Researcher: A phenylalanine stands out from a glycine-rich patch of our target, the curlin subunit CsgB from Alishewanella. The binder is an antibody Fv, and numbering runs sequentially along each chain.

The target is: MGVAEVSANDASISLAQLLDRHGNSNALVILQRGTVNSADVTQSGLANVAELQQIGMLNEIALQQAGVGNQASVRQVGFGNQANLAQLGNANAISLEQWGGQSFDLTQIGNGIEISIVQY

The starting design is: VH: EVQLVQSGAEVKKPGESLKISCQAFGYTFTDYFIEWIRQMPGQGLEWIGLIFPFIFQVNYNENFKGQATLSADKSSSTAYLQWSSLKASDTAMYFCARIPDDDYYGLALDYWGQGTMVTVSS VL: DVVMTQTPLSLPVTPGEPASISCTSGQSLKDKSGNNLLHWYLQKPGQSPKLLIYKASNRESGVPDRFSGSGSGTDFTLKISRVEAEDVGVYFCSQLTRKRRTFGQGTKLEIK

The predicted pose of the binder on its target:
Amino acid sequence: MGVAEVSANDASISLAQLLDRHGNSNALVILQRGTVNSADVTQSGLANVAELQQIGMLNEIALQQAGVGNQASVRQVGFGNQANLAQLGNANAISLEQWGGQSFDLTQIGNGIEISIVQY
Amino acid sequence: EVQLVQSGAEVKKPGESLKISCQAFGYTFTDYFIEWIRQMPGQGLEWIGLIFPFIFQVNYNENFKGQATLSADKSSSTAYLQWSSLKASDTAMYFCARIPDDDYYGLALDYWGQGTMVTVSS
Amino acid sequence: DVVMTQTPLSLPVTPGEPASISCTSGQSLKDKSGNNLLHWYLQKPGQSPKLLIYKASNRESGVPDRFSGSGSGTDFTLKISRVEAEDVGVYFCSQLTRKRRTFGQGTKLEIK
């Protein structure tokens, strides 16, 4: 079981660069501003990276990463945003930005699936 | 010492607009949420909405969308409530209150302004 | 909307006697950590409301220990072990768990 390290500053990092920067460890950064914000993260496997930011109140993230080299970047701004995300496989990437009280659910199953979503 | 100081009482006629202020003292204004709540004479408390001055995000009671407008001025540490096209039924005491930036309080309102009485009559 | 129901709405009390106020929510007020996000306020005559109890059972600074809160989920109680004249006013329970704050109807405590 790897120890999470604070790193990665963009979602376009290739799988090779990600593994080189983090080795085989999973990495998790959670930044919260405001109150009653919740992030529930499960990372199983190797070199999965999550960068989560919640600004406001009553924002919720549930994230599951299972496999190798999955990347997730989630930014919630406002009141009562909800994200329920799963990446099952390898080298999948998601970038999600929610403004206001948005809801988004997504499961990526496969390899190398990339998606970028902005809700407002 | 933490204080929320509201603008003075107002007497209005139906159809006029309202703008009341809530100035914050003794804390970092952008770190705390401000809620607006009104109380009609002899009645309970009615939530109007809230604002997070840090990001200027506003959440309104659906019953007051289109009537109430919340705003904030970071430079004067002041939150504002504007109300368009007042009716006699909008006669109430209007309060601002803050939510601490501290999960220990669980979204409680730890400080309230003194209230602004607004009377709407023809 | 989470409906908050207070009972009784009027509470005449003899000084020195206990008082109890019930607040029931239409939905659970627990957050993911198990905290009960239910708060009690007192509005004394001619004043703004003031926080008494936060998160169901925690007294705000400066609140006398004769005030206590209890309950969980949907059922909550505020108790005053010995009512004093300064306790006169309207008591409100409140929550903000679903983006919209709601209040109970208020309980007017009076000395009889």

How do they meet?

Modeller: The structures and every shift in binding are computed, with no measurement behind them. That phenylalanine, target Phe79, lies against heavy Phe33, Leu50, Gln57 and Asn59. Nearby, target Met57 meets both antibody chains, and target Arg33 forms a salt bridge with heavy Asp31.

Researcher: The first candidate is heavy p.Leu107Phe + light p.Leu96Asn. Both leucines touch target Met57 and Leu58, and the heavy one also reaches Thr35 and Val36. What happens?

Modeller: Predicted affinity falls sharply, and no reliable binding pose emerges. The ring may crowd the target's loops, or the amide may suit their hydrophobic side chains poorly. The starting sequence remains the working design.

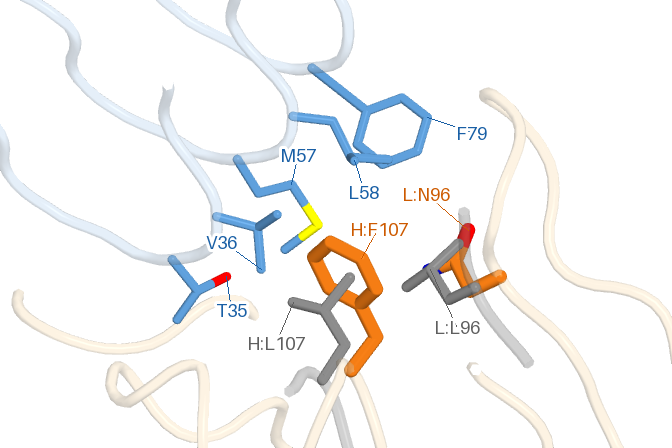
Heavy p.Leu107Phe + light p.Leu96Asn, with old side chains gray, new ones orange, and target Thr35, Val36, Met57, Leu58 and Phe79 blue. The close-ups each come from a single predicted structure, whose polar contacts are dashed; the text goes by what most predictions agree on, which may be fewer bonds.

Researcher: What about light p.Lys99Arg, in CDR-L3? The lysine only grazes target Phe79, Gly80 and Gly101.

Modeller: The prediction is about level, so lysine stays. Arginine keeps the charge and just brushes target Phe79. Contacts appear elsewhere, including a hydrogen bond from heavy Asp101 to target Gly34, without evident benefit.

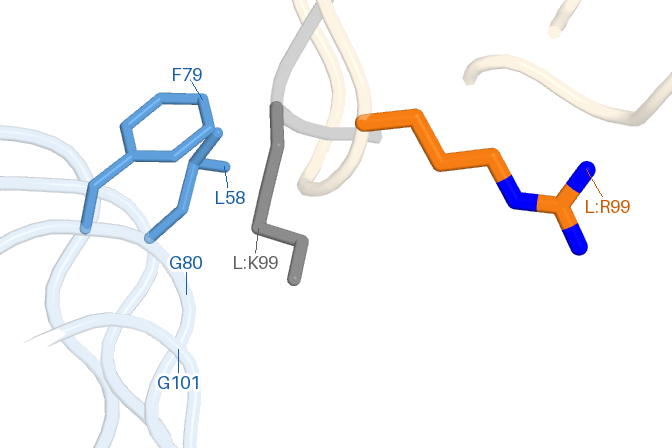
Light p.Lys99Arg beside target Leu58, Phe79, Gly80 and Gly101.

Researcher: Heavy Ile55, in CDR-H2, rests against target Ile55 and Val77. What does heavy p.Ile55Leu do?

Modeller: Predicted affinity hardly moves, and the mutation is dropped. Leucine keeps target Val77 and trades target Ile55 for Trp99, plausibly an even exchange of hydrophobic surface.

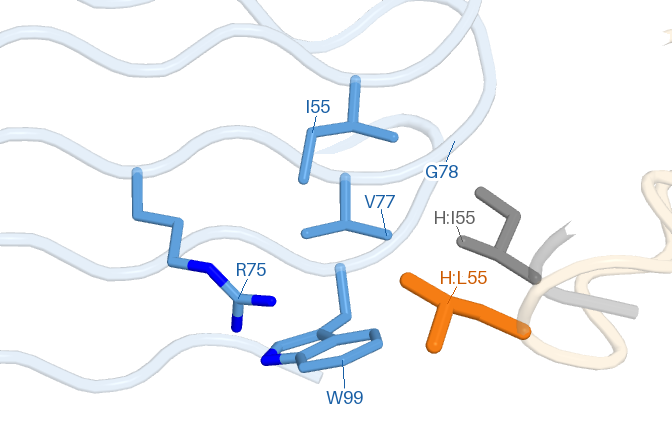
Heavy p.Ile55Leu among target Ile55, Val77 and Trp99.

Researcher: And heavy p.Ile99Leu + light p.Lys32Arg? The CDR-H3 isoleucine skims target Thr35 and Met57, while the CDR-L1 lysine pairs with target Glu60.

Modeller: This candidate roughly ties, so neither is kept. Leucine settles against target Met57, and arginine moves the salt bridge to target Asp40. One acidic partner may serve as well as the other.

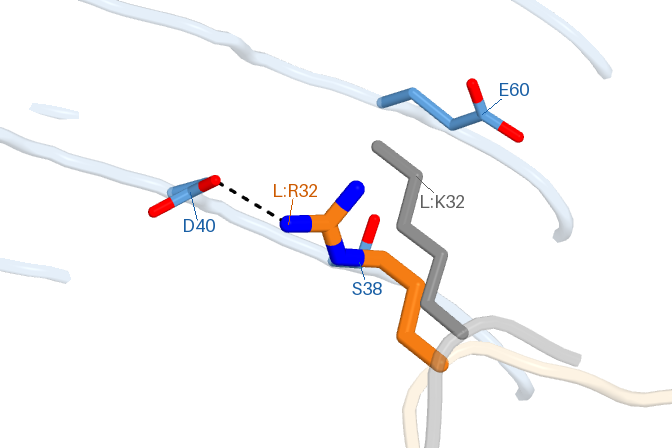
Light p.Lys32Arg with target Ser38, Asp40 and Glu60.

Researcher: How does heavy p.Leu107Tyr fare alone? It replaces the CDR-H3 leucine lying across target Thr35, Val36, Met57 and Leu58.

Modeller: It is predicted to destabilize the complex severely and is discarded. There is no dependable pose to inspect, but both candidates with a ring here fare badly, which suggests limited room.

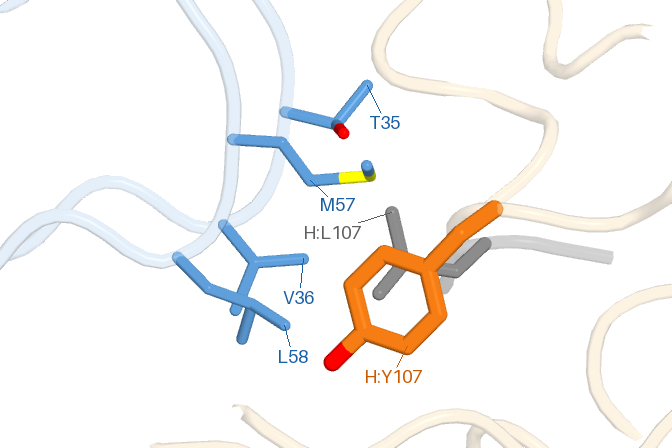
Heavy p.Leu107Tyr beside target Thr35, Val36, Met57 and Leu58.

Researcher: Heavy p.Pro100Glu changes a CDR-H3 proline that scarcely reaches target Thr35. Does that matter?

Modeller: Predicted affinity holds steady, and proline stays. Glutamate is just as peripheral, with no charged partner on the target. Other contacts shuffle, with heavy Phe33 and Phe52 gaining target Gly78 and heavy Phe54 leaving target Arg33.

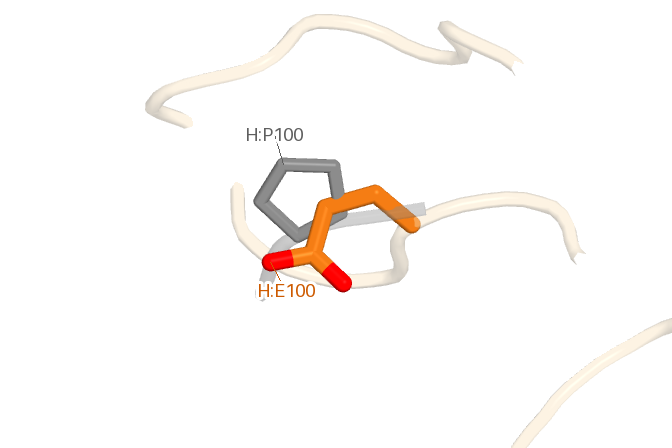
Heavy p.Pro100Glu, with no target residue near enough to draw.

Researcher: Take heavy p.Thr30Ile + p.Pro100Asn. The CDR-H1 threonine brushes target Arg33, as the proline does target Thr35.

Modeller: The pair comes out about even and is set aside. Isoleucine makes no lasting target contact, and asparagine still only grazes target Thr35. Both positions probably contribute little directly.

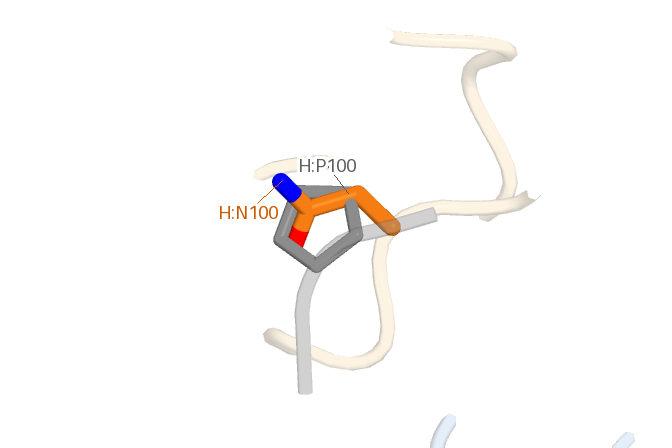
Heavy p.Pro100Asn, with no target residue within drawing range.

Researcher: What of heavy p.Phe54Gly + p.Asp102Asn? The CDR-H2 ring leans on target Arg33 and Ile55, and the CDR-H3 aspartate lightly meets target Thr35.

Modeller: There is little predicted difference, so the working design stands. Glycine gives up the ring's contacts, while the asparagine's backbone hydrogen-bonds to target Thr35. The ring may be dispensable, or the two effects may cancel.

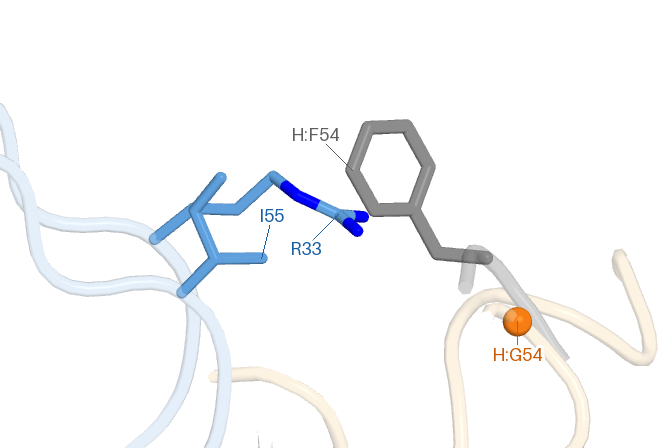
Heavy p.Phe54Gly near target Arg33 and Ile55.

Researcher: Heavy p.Leu107Asp returns to the leucine covering target Thr35, Val36, Met57 and Leu58. What is the result?

Modeller: Predicted affinity rises greatly, and this becomes the working design. Of those partners, aspartate keeps only Val36. CDR-H2 also resettles: heavy Phe52 gains target Gly78, heavy Phe54 exchanges target Arg33 for Val77, and heavy Ile55 exchanges target Ile55 for Trp99. Given the aromatic results, a compact polar residue may let the antibody seat better. Similar shifts accompany neutral candidates, though, so the contacts don't fully explain the gain.

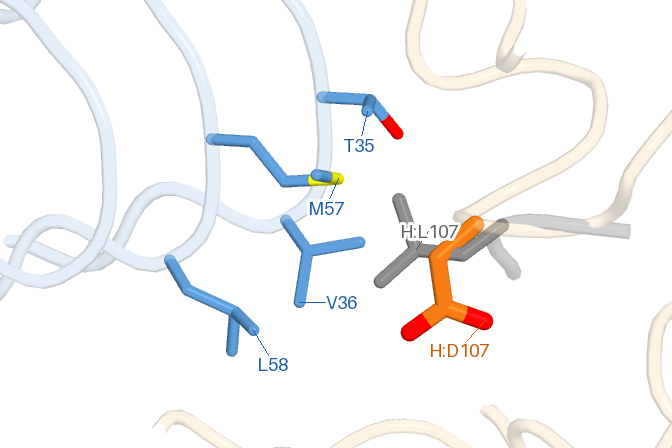
Heavy p.Leu107Asp beside target Thr35, Val36, Met57 and Leu58.

Researcher: Heavy Gln57, in CDR-H2, now touches target Phe79 and Gly100 and hydrogen-bonds to the Phe79 backbone. What about heavy p.Gln57Tyr?

Modeller: It comes out behind in the prediction, so glutamine stays. Tyrosine touches the same residues but loses the hydrogen bond. Glutamine's flexible amide probably suits that backbone better, and contacts gained elsewhere don't compensate.

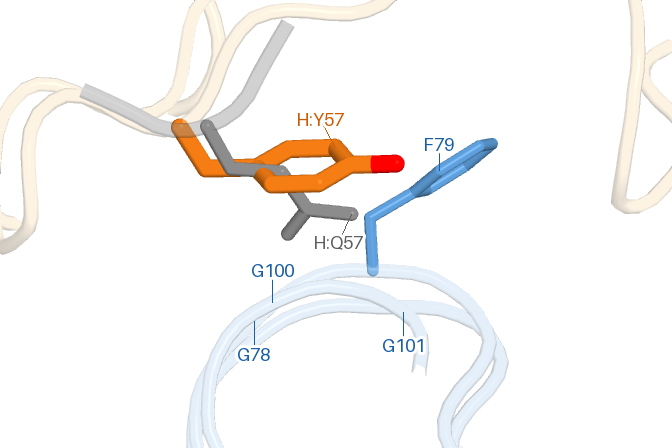
Heavy p.Gln57Tyr with target Gly78, Phe79, Gly100 and Gly101.

Researcher: Consider heavy p.Phe52Tyr + light p.Thr97Tyr. The CDR-H2 phenylalanine lies over target Gly56 and Gly78, and the CDR-L3 threonine skims target Leu58 and Phe79.

Modeller: Together they are predicted to stabilize the complex, and both join the working design. Heavy Tyr52 covers the same glycines, whose lack of side chains lets a ring approach closely. Light Tyr97 rests on target Val36 and Leu58, while light Lys99 gains target Leu58, Phe79 and a salt bridge to Glu60. Light Leu96 and Arg98 give up some contacts. The light chain's new fit could explain the gain, but neither mutation appears alone.

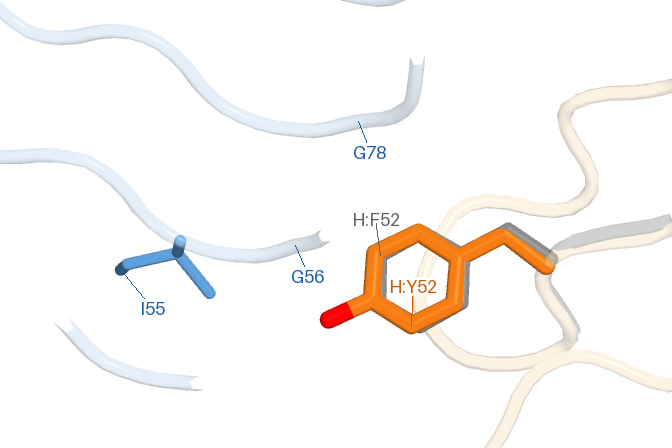
Heavy p.Phe52Tyr near target Ile55, Gly56 and Gly78.

Researcher: Heavy Ile55 currently spans target Val77 and Trp99. How does heavy p.Ile55Trp compare?

Modeller: Predicted affinity falls, and isoleucine is retained. The new ring meets target Trp99 but loses Val77. Since leucine reaches both at no apparent cost, a medium aliphatic side chain seems to fit this spot better.

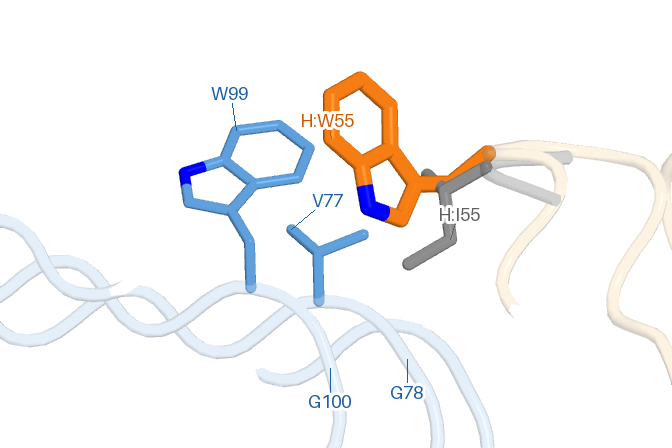
Heavy p.Ile55Trp among target Val77, Gly78, Trp99 and Gly100.

Researcher: And heavy p.Leu50Glu + p.Asp101Gly? The CDR-H2 leucine sits against target Phe79, and the CDR-H3 aspartate hydrogen-bonds to the backbone of target Gly34.

Modeller: That candidate comes out far behind in the prediction and is rejected, with no trustworthy pose. Burying a charge beside target Phe79 could be costly, while glycine could forfeit the hydrogen bond and loosen the loop. Either or both may be responsible.

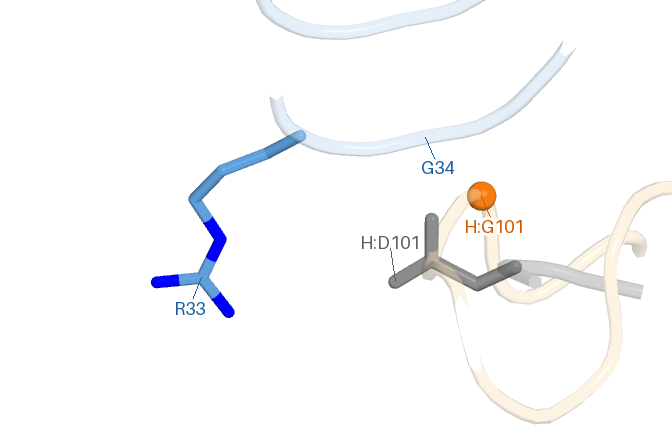
Heavy p.Asp101Gly beside target Arg33 and Gly34.

Researcher: Heavy Ile99 now presses against target Met57. What follows from heavy p.Ile99Val?

Modeller: Valine comes out ahead in the prediction and is carried forward. It still touches target Met57, so the contacts offer no explanation. Being one carbon smaller than isoleucine or leucine, it may ease the local fit.

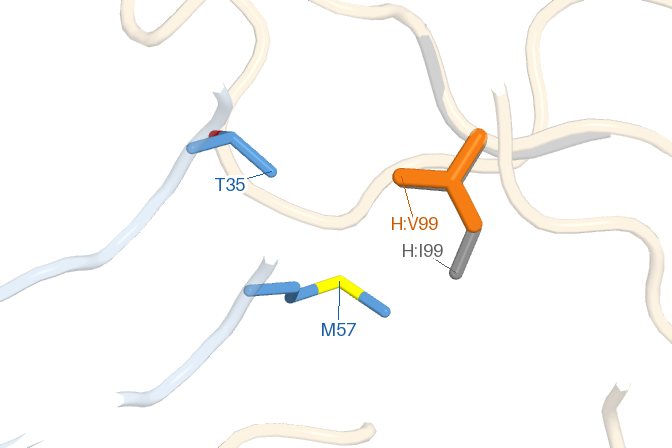
Heavy p.Ile99Val with target Thr35 and Met57.

Researcher: What about heavy p.Asp102Ile + p.Gly106Leu, both in CDR-H3? The aspartate grazes target Gly34 and Thr35, and the glycine's backbone hydrogen-bonds to that threonine.

Modeller: They are predicted to destabilize the complex, so neither is adopted. Isoleucine stays marginal, and leucine keeps the backbone bond while adding target Val36. However, the salt bridge between heavy Asp31 and target Arg33 disappears, perhaps because the added bulk shifts the neighbouring loop.

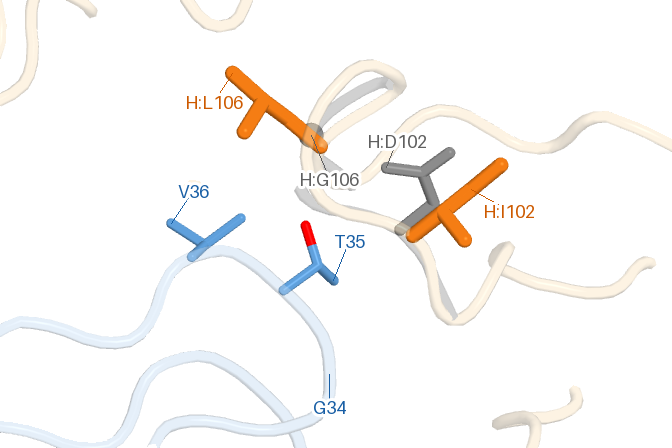
Heavy p.Asp102Ile + p.Gly106Leu near target Gly34, Thr35 and Val36.

Researcher: Which design is best overall?

Modeller: The one carrying heavy p.Phe52Tyr + p.Ile99Val + p.Leu107Asp and light p.Thr97Tyr. Its predicted affinity is far above that of the start, and its interface is modelled with confidence.

Its sequence is: VH: EVQLVQSGAEVKKPGESLKISCQAFGYTFTDYFIEWIRQMPGQGLEWIGLIYPFIFQVNYNENFKGQATLSADKSSSTAYLQWSSLKASDTAMYFCARVPDDDYYGDALDYWGQGTMVTVSS VL: DVVMTQTPLSLPVTPGEPASISCTSGQSLKDKSGNNLLHWYLQKPGQSPKLLIYKASNRESGVPDRFSGSGSGTDFTLKISRVEAEDVGVYFCSQLYRKRRTFGQGTKLEIK

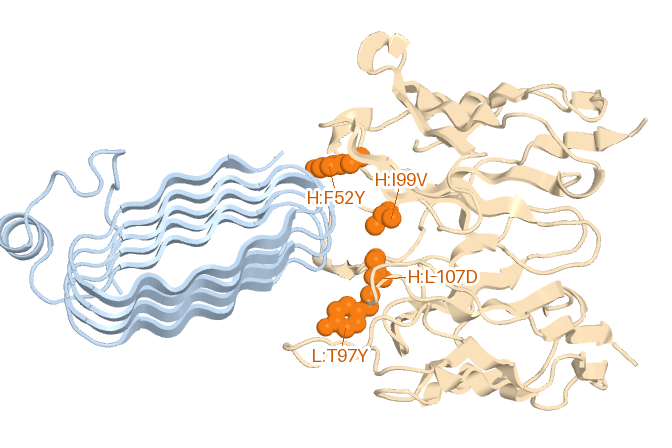
The final complex, with the target pale blue, the binder pale orange and side chains that differ from the start as orange spheres.

Researcher: So what does this target want from a binder?

Modeller: The predictions favor hydrophobic cover for target Met57 and Phe79, supplied by heavy Phe33, Leu50, a small Val99 and light Leu96. Around that, they favor a ring at heavy 52 over the target's glycines and a medium aliphatic residue at heavy 55 against target Val77 and Trp99. Light Tyr97 covers target Val36 and Leu58, though its benefit is seen only together with heavy Tyr52. The largest predicted gain comes from a compact aspartate at heavy 107.

The favored design also keeps its polar anchors. Heavy Gln57, Asp101 and Asp103 bond to the target backbone, heavy Asp31 pairs with target Arg33, and light Lys32 and Lys99 pair with target Asp40 and Glu60.

The predictions argue against aromatic bulk at heavy 55, 57 and 107. More tentatively, since these mutations come in pairs, they discourage polar replacements for heavy Leu50 or light Leu96, glycine at heavy 101, and bulky hydrophobic residues at heavy 102 and 106.